Target, a glutaredoxin from an unclassified Straboviridae phage: MFTVYGYEPSVYNCPPCNNSKRLLDAQQQEYDFVSVAKTKDATGAPVLDESVVGKLESLLGTRRMTMPQIFHNGKHVGGFDQLRDYVRTIK

Starting binder, a nanobody numbered sequentially along its chain: QVQLVESGGGLVQAGGSLRLSCAASGSIDSINIMGWYRQAPGKQRELVAAITSDGSTNYADSVKGRFTISRDNAKNTVYLQMNSLKPGDTAVYYCNLRNFGRIDGPDYWGQGTQVTVSS

In silico complex, binder last:
């Protein structure tokens, strides 16, 4: 069971987030997607959902992170590049 | 680290046009927003126009229909075409870039370029 934290496309276009979902779909892997933002400001920038970011911060031990952040059965995989390598190992 | 270099400011008569350019270099994420802000003497810095890396635009009401923001992603350069300029457009114009590859990443600012519109 994968969990993908990233930007919801209606809030901000995040190609590595979208690529991660596409890769998991192609590998027929089930996943949940959790957006770190629900709205955007006047410039089009995502406004962070602090409850989601706070949970993610507690999982990683830091707020200093990029998107996406991907987990598999509670194990931190990383971003898209790490997921691409990781899915080769779980067949 | 990102560096922003503005150009194209100057003195112009009311009704005239100027084109501002801002070239970005350094560690620029594929997910970013570039924009133009301005600050007149004694006023707060205000958003003029912003454009996302995928091309979505936002404008201040005061410039809609007169200003057009555009970008060249291959050059990491943003442009502001300013038409039908008014004396009230006189300000220092600042280029801004915000990377969104990092959550809570810092904004980057240029040093500004002066635009003066005479009557």
């Amino acid at each position: 069971m994968f969990t993908v934290y990233g930007y919801e496309p209606s809030v901000y276009n995040c190609p590595p987030c979208n690529n991660s979902k596409r890769l998991l779909d192609a590998q027929q892997q089930e996943y949940d997607f959790v957006s770190v933002a629900k709205t955007k400001d006047a410039t089009g920038a995502p406004v962070l959902d602090e409850s989601v970011v706070g949970k993610l911060e507690s999982l990683l031990g830091t707020r200093r992170m990029t998107m996406p952040q991907i987990f598999h059965n509670g194990k931190h995989v990383g971003g898209f590049d790490q997921l691409r390598d990781y899915v080769r190992t779980i067949k | 680290q990102v560096q922003l270099v503005e150009s194209g400011g100057g003195l112009v008569q009311a009704g005239g046009s100027l084109r501002l350019s801002c070239a970005a270099s350094g560690s620029i994420d594929s997910i970013n927003i570039m924009g133009w802000y301005r600050q007149a003497p004694g006023k707060q810095r205000e958003l003029v126009a912003a454009i996302t890396s995928d091309g979505s635009t936002n404008y201040a009401d005061s410039v809609k229909g007169r200003f057009t923001i555009s970008r060249d992603n291959a050059k990491n350069t943003v442009y502001l075409q300013m038409n039908s300029l008014k004396p009230g457009d006189t300000a220092v114009y600042y280029c801004n870039l915000r990377n969104f590859g990092r959550i809570d990443g810092p904004d980057y600012w240029g040093q500004g370029t002066q635009v003066t519109v005479s009557s």

The site combined the target's loop residues around Tyr12, Thr43 and Met65 with strand residues such as Pro46 and Leu48 and helical Pro15, Pro16 and Val53. All structures and outcomes here were computed, and none was tested experimentally. The starting nanobody, which served as the first lead, could not be placed reliably on the target.

## Trial 1: CDR1 and CDR3

With I33L+D104L, predicted binding went down. The pair reshaped a hydrophobic side chain in CDR1 and removed a charge from CDR3. The binding position remained uncertain, so contacts offered no explanation.

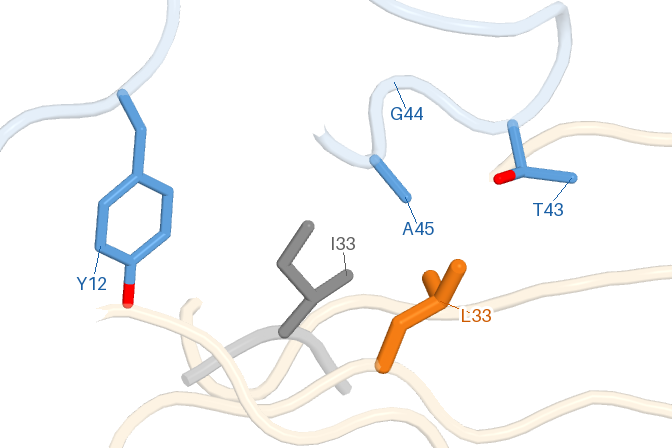
I33L near target Tyr12 and Thr43, with the old side chain gray, the new one orange and target residues blue. Throughout, dashed lines are the polar contacts of just the one model drawn; the description keeps to bonds found in a majority of the models.

## Trial 2: Position 52

Our calculations indicated that T52Y disfavored complex formation. A small CDR2 side chain became a large aromatic one, but neither version settled into an interface that could be interpreted.

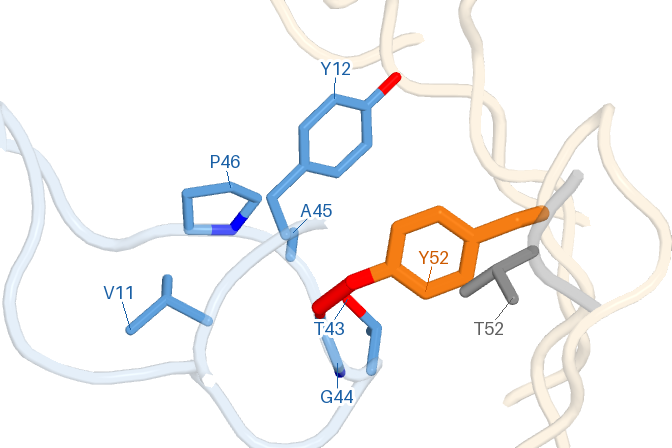
T52Y near target Tyr12, Thr43 and Gly44.

## Trial 3: Position 33

Under I33Y, the modelled association weakened. The bulkier CDR1 residue left the placement unresolved, and the starting sequence remained the current lead.

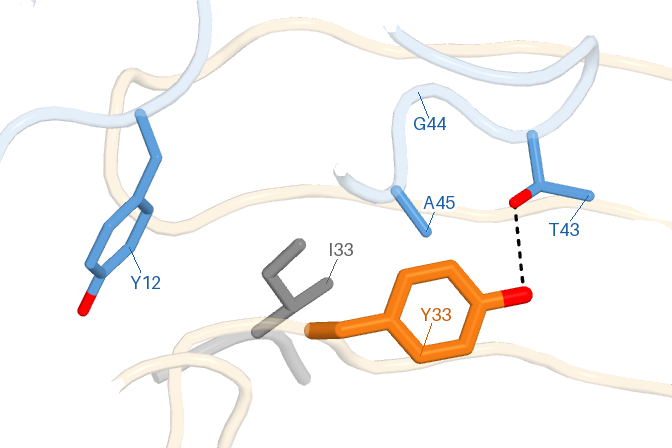
I33Y near target Tyr12, Gly44 and Ala45.

## Trial 4: Positions 31 and 102

Against the current lead, I31M+R102H won on predicted affinity and was carried forward. A credible interface emerged, with Met31 in CDR1 against target Tyr7 and Tyr12, and His102 in CDR3 along target Arg64, Met65 and Thr66. Flexible methionine may have suited the aromatic rings, and dropping a positive charge near Arg64 may have eased repulsion, but the two effects were not separated.

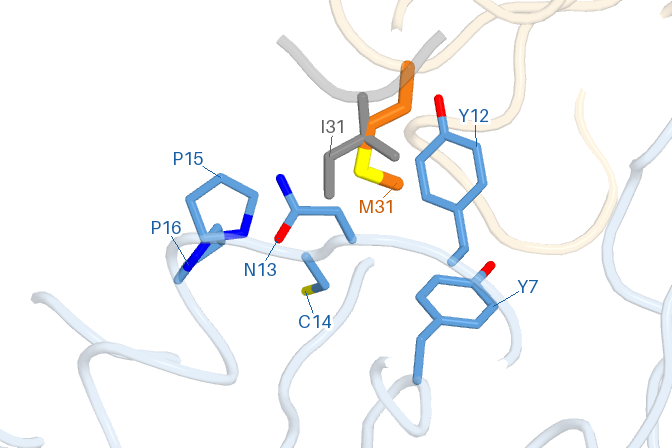
I31M with target Tyr7, Tyr12 and Pro15.

## Trial 5: Position 100

With F100L, predicted binding went up, giving a new lead. In CDR3, Phe100 had touched target Tyr12 and Pro46, whereas leucine kept only Tyr12. The contacts alone did not explain the gain, though the ring may have been too bulky.

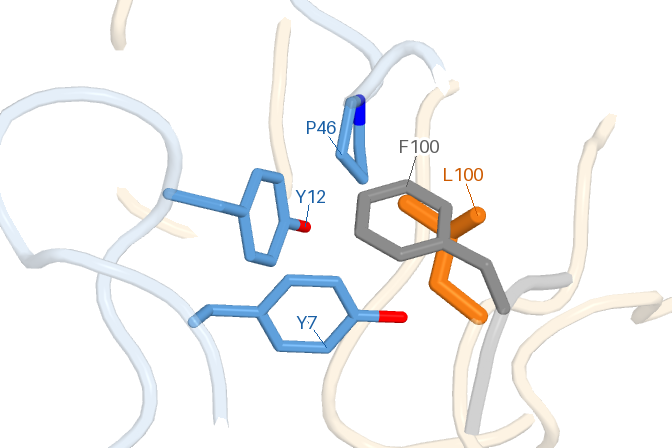
F100L with target Tyr7, Tyr12 and Pro46.

## Trial 6: Position 100

Our calculations indicated that L100V favored complex formation, and it was kept. Where leucine had met only target Tyr12, valine nestled against Tyr7, Tyr12 and Pro46, and its backbone hydrogen-bonded to Tyr7. Binder Met31 also reached target Pro16, while binder Thr52 leaned on Tyr12 and Ser53 hydrogen-bonded to it. The shorter side chain probably let the loops sit closer.

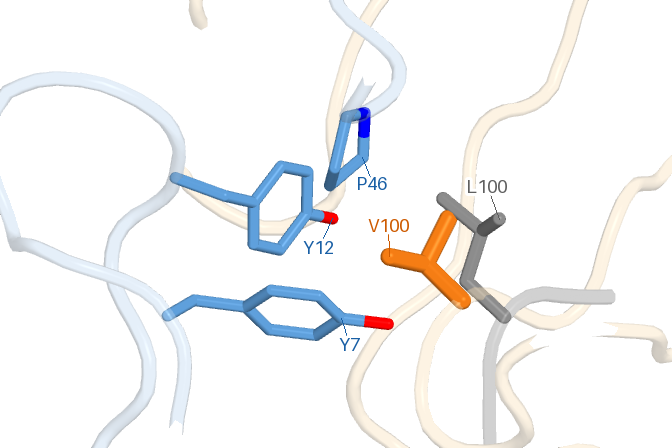
L100V with target Tyr7, Tyr12 and Pro46.

## Trial 7: Position 52

When T52Y was applied to the current lead, the modelled association weakened sharply. Tyrosine kept threonine's contact with target Tyr12 and added contact with Gly44, including a hydrogen bond to its backbone. However, binder Met31 lost target Pro15 and Pro16, and Ile33 lost target Thr43. The ring seemed to win local contacts by displacing CDR1.

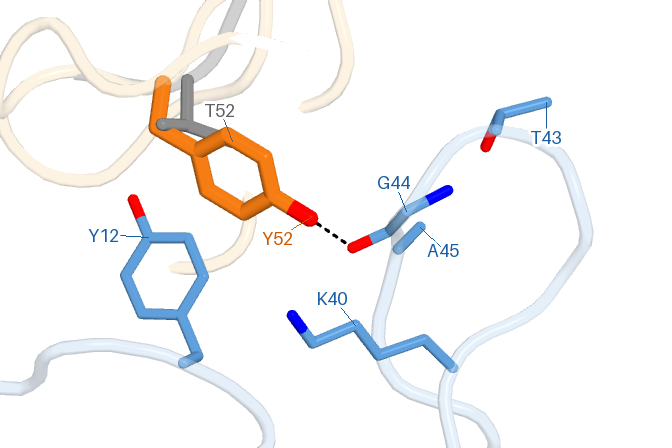
T52Y with target Tyr12, Thr43 and Gly44.

## Trial 8: CDR1 and CDR2

The M31F+N58Y variant lost heavily on predicted affinity. Met31 had spanned target Tyr12, Cys14, Pro15 and Pro16, but phenylalanine reached only Tyr12. Binder Asn32, Ile33 and Ser53 also lost interactions with that tyrosine. In CDR2, Tyr58 touched target Ala42 just as asparagine had. A rigid ring at 31 was a plausible cause, though it was not tested alone.

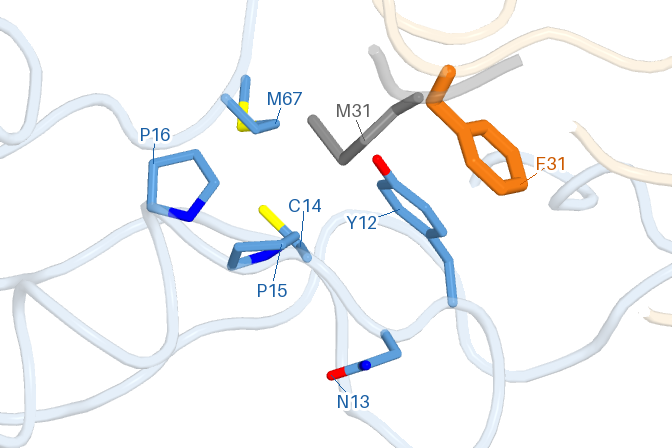
M31F with target Tyr12, Cys14, Pro15 and Pro16.

## Trial 9: Positions 52 and 104

With T52Y+D104E, predicted binding fell steeply, and the binder could no longer be placed with confidence. In the current lead, Thr52 rested on target Tyr12 and Asp104 formed a salt bridge with target Arg63. Glutamate preserved the charge with a longer reach, but T52Y was already very costly alone, leaving the effect of D104E unclear.

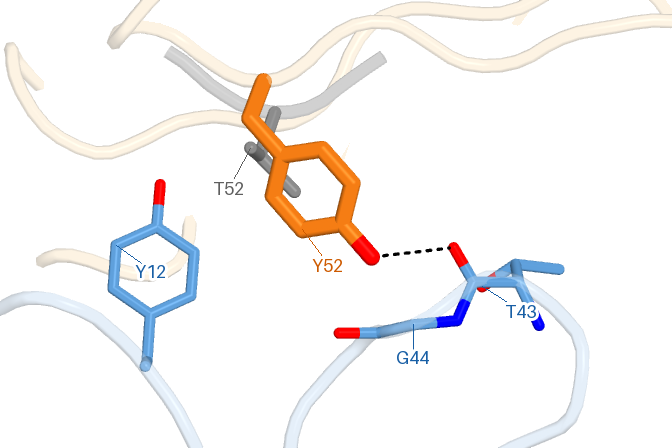
T52Y near target Tyr12, Thr43 and Gly44.

## Trial 10: Position 103

Our calculations indicated that I103D strongly disfavored complex formation. Ile103 in CDR3 had lain among target Leu48, Val53, Met65 and Met67, with a main-chain hydrogen bond to Met65. With aspartate, no dependable binding position remained, probably because burying a charge in this greasy patch was too expensive.

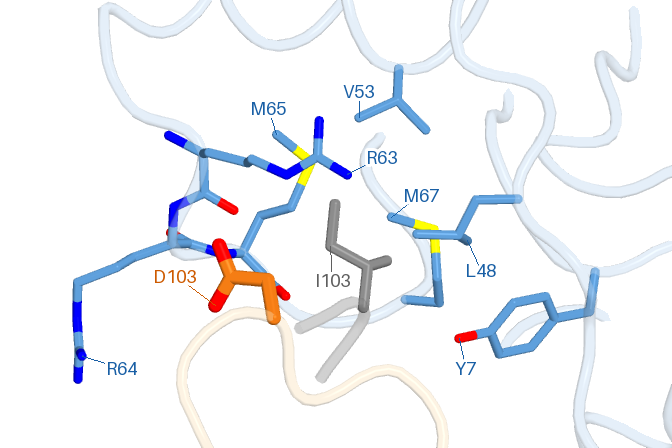
The I103D variant laid onto the earlier design's pose, with target Leu48, Val53, Met65 and Met67.

## Trial 11: Positions 100 and 102

When V100F+H102R restored two starting residues, the modelled association weakened greatly. Phe100 met target Ala45 and Pro46 but gave up valine's interactions with Tyr7 and Tyr12. His102 had rested on target Thr66, whereas arginine only grazed Tyr7, Met65 and Thr66. The result fitted the earlier preference for a small residue at 100, although arginine may have shared the blame.

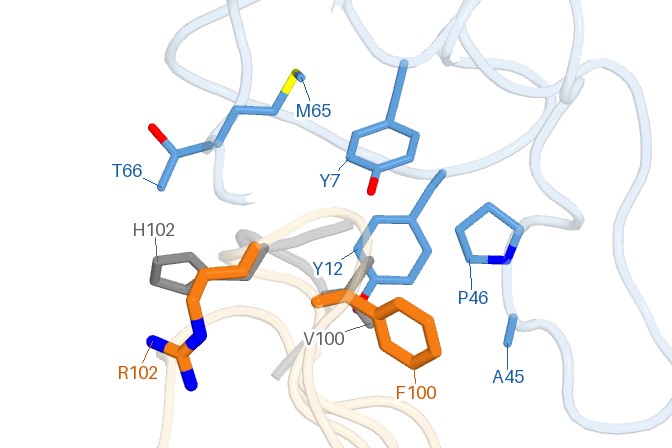
V100F+H102R with target Tyr7, Tyr12, Pro46 and Thr66.

## Trial 12: Position 101

The G101D variant roughly tied on predicted affinity and was not adopted. Aspartate kept glycine's main-chain hydrogen bond to target Met67 and added contact with Thr66, while binder Met31 slipped off target Pro16. This CDR3 position apparently worked through its backbone and had room for a side chain.

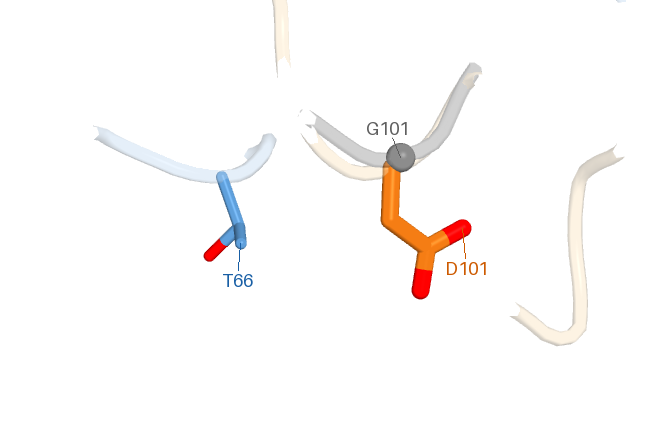
G101D with target Thr66.

## Trial 13: Positions 100 and 102

With V100F+H102E, predicted binding went down. Phe100 retained only target Pro46 from valine's partners. Glu102 traded histidine's contact with target Thr66 for Met65 and a salt bridge to Arg64. Binder Gly101 lost its bond to target Met67, and Met31 left both Pro15 and Pro16. The drop was milder than with V100F+H102R, suggesting that an acid suited this arginine-bearing loop better than a base.

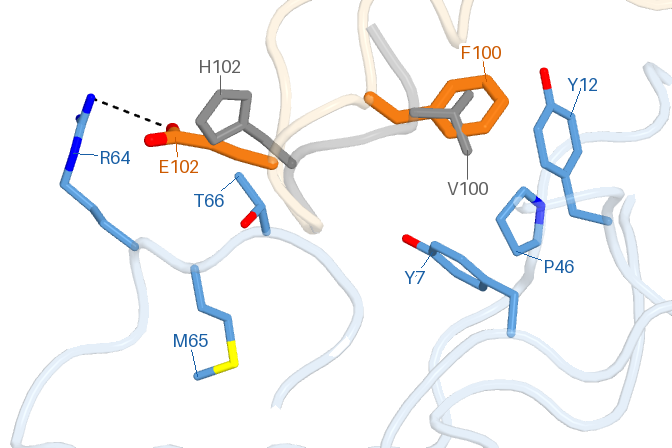
V100F+H102E with target Pro46, Arg64, Met65 and Thr66.

## Trial 14: Positions 50 and 98

Our calculations indicated that A50Y+R98K favored complex formation, and the pair became the current lead. In CDR2, Tyr50 extended alanine's contact with target Thr43 to Gly44, and framework Tyr37 also reached Thr43. In CDR3, Lys98 lost arginine's salt bridge to target Asp41 and only brushed Thr43 and Ala45. Binder Ile33 and Leu47 shed contacts in the same region. Aromatic cover over this turn may have outweighed those losses, but neither substitution was tested alone.

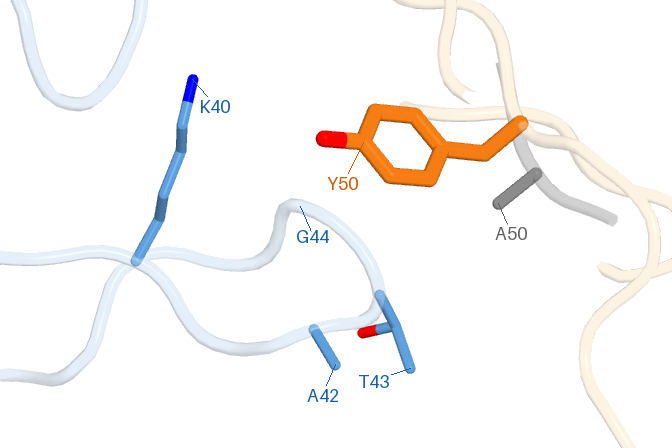
A50Y with target Ala42, Thr43 and Gly44.

## Trial 15: Positions 33 and 54

Under I33F+D54N, the modelled association weakened drastically, and the placement became unreliable. Ile33 had touched target Tyr12 and Gly44, while Asp54 in CDR2 had hydrogen-bonded to target Asn13. Crowding by the ring, loss of the charge or both could have been responsible.

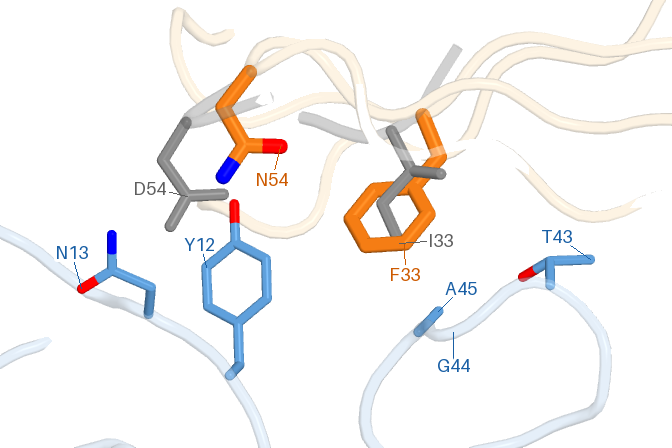
I33F+D54N near target Tyr12, Asn13 and Gly44.

## Trial 16: Positions 53 and 103

The S53E+I103T variant came out about level on predicted affinity and was not kept. Binder Glu53 still hydrogen-bonded to target Tyr12, though serine's backbone bond was gone. Thr103 lost target Val53 but held Leu48, Met65 and Met67, kept the main-chain bond and added hydrogen bonds to the backbones of Arg63 and Met65. Being uncharged and branched like isoleucine may have let threonine fit where aspartate had not.

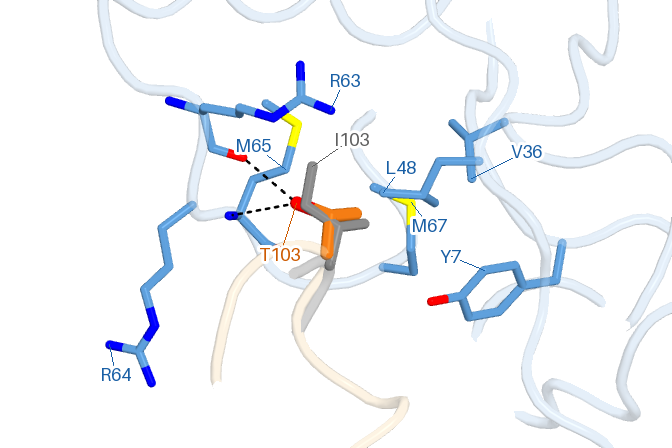
I103T with target Leu48, Arg63, Met65 and Met67.

## Trial 17: Positions 31 and 52

With M31F+T52I, predicted binding went down. Phe31 kept target Tyr12 but left Cys14, Pro15 and Pro16 for Tyr7 and Pro46. Ile52 touched Tyr12 as threonine had. Binder Asn32 and Ile33 again lost their hold on Tyr12, which cast suspicion on the phenylalanine shared with trial 8 without isolating it.

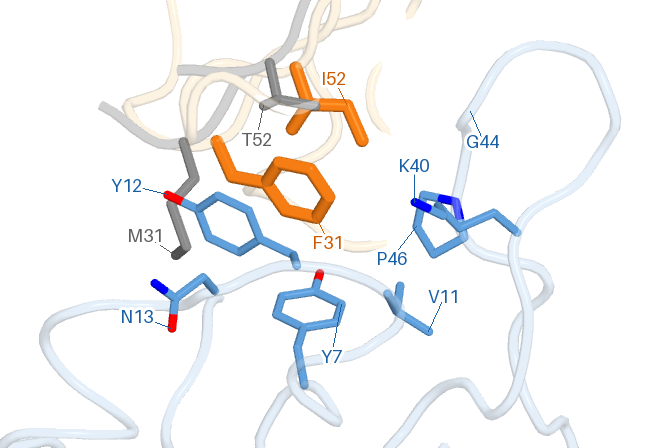
M31F+T52I with target Tyr7, Tyr12 and Pro46.

## What the target wanted

The best design came from trial 14. It carried I31M+A50Y+R98K+F100V+R102H, had a confidently modelled interface and was predicted to bind far better than the start.

Final sequence: QVQLVESGGGLVQAGGSLRLSCAASGSIDSMNIMGWYRQAPGKQRELVAYITSDGSTNYADSVKGRFTISRDNAKNTVYLQMNSLKPGDTAVYYCNLKNVGHIDGPDYWGQGTQVTVSS

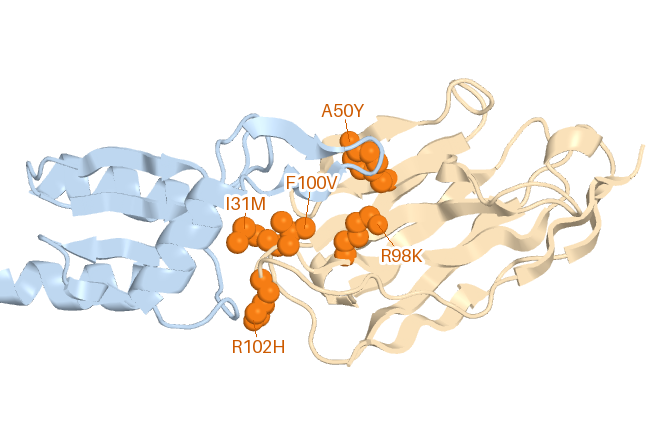
The final complex, with the target pale blue, the binder pale orange and side chains that differ from the start as orange spheres.

The predictions favored surrounding target Tyr12 with modest side chains: flexible Met31, Ile33, Thr52 and compact Val100, backed by hydrogen bonds from binder Asn32 and Ser53. Beside them, binder Asp54 bonded to target Asn13. Variants adding aromatic rings at 31, 33, 52 or 100 all fared worse, though only tyrosine at 33 and 52 and the size trend at 100 were tested in isolation. A ring was accommodated at 50, alongside Lys98, where it joined binder Tyr37 over target Thr43.

Along the target's Arg63 to Met67 stretch, the calculations favored main-chain hydrogen bonds from binder positions 101 and 103, and an uncharged, branched residue at 103 facing the hydrophobic patch. The best design also had histidine at 102 and Asp104 paired with target Arg63. They argued against aspartate at 103, probably against arginine at 102, and against bulk that gained a local contact while loosening CDR1's hold on the target.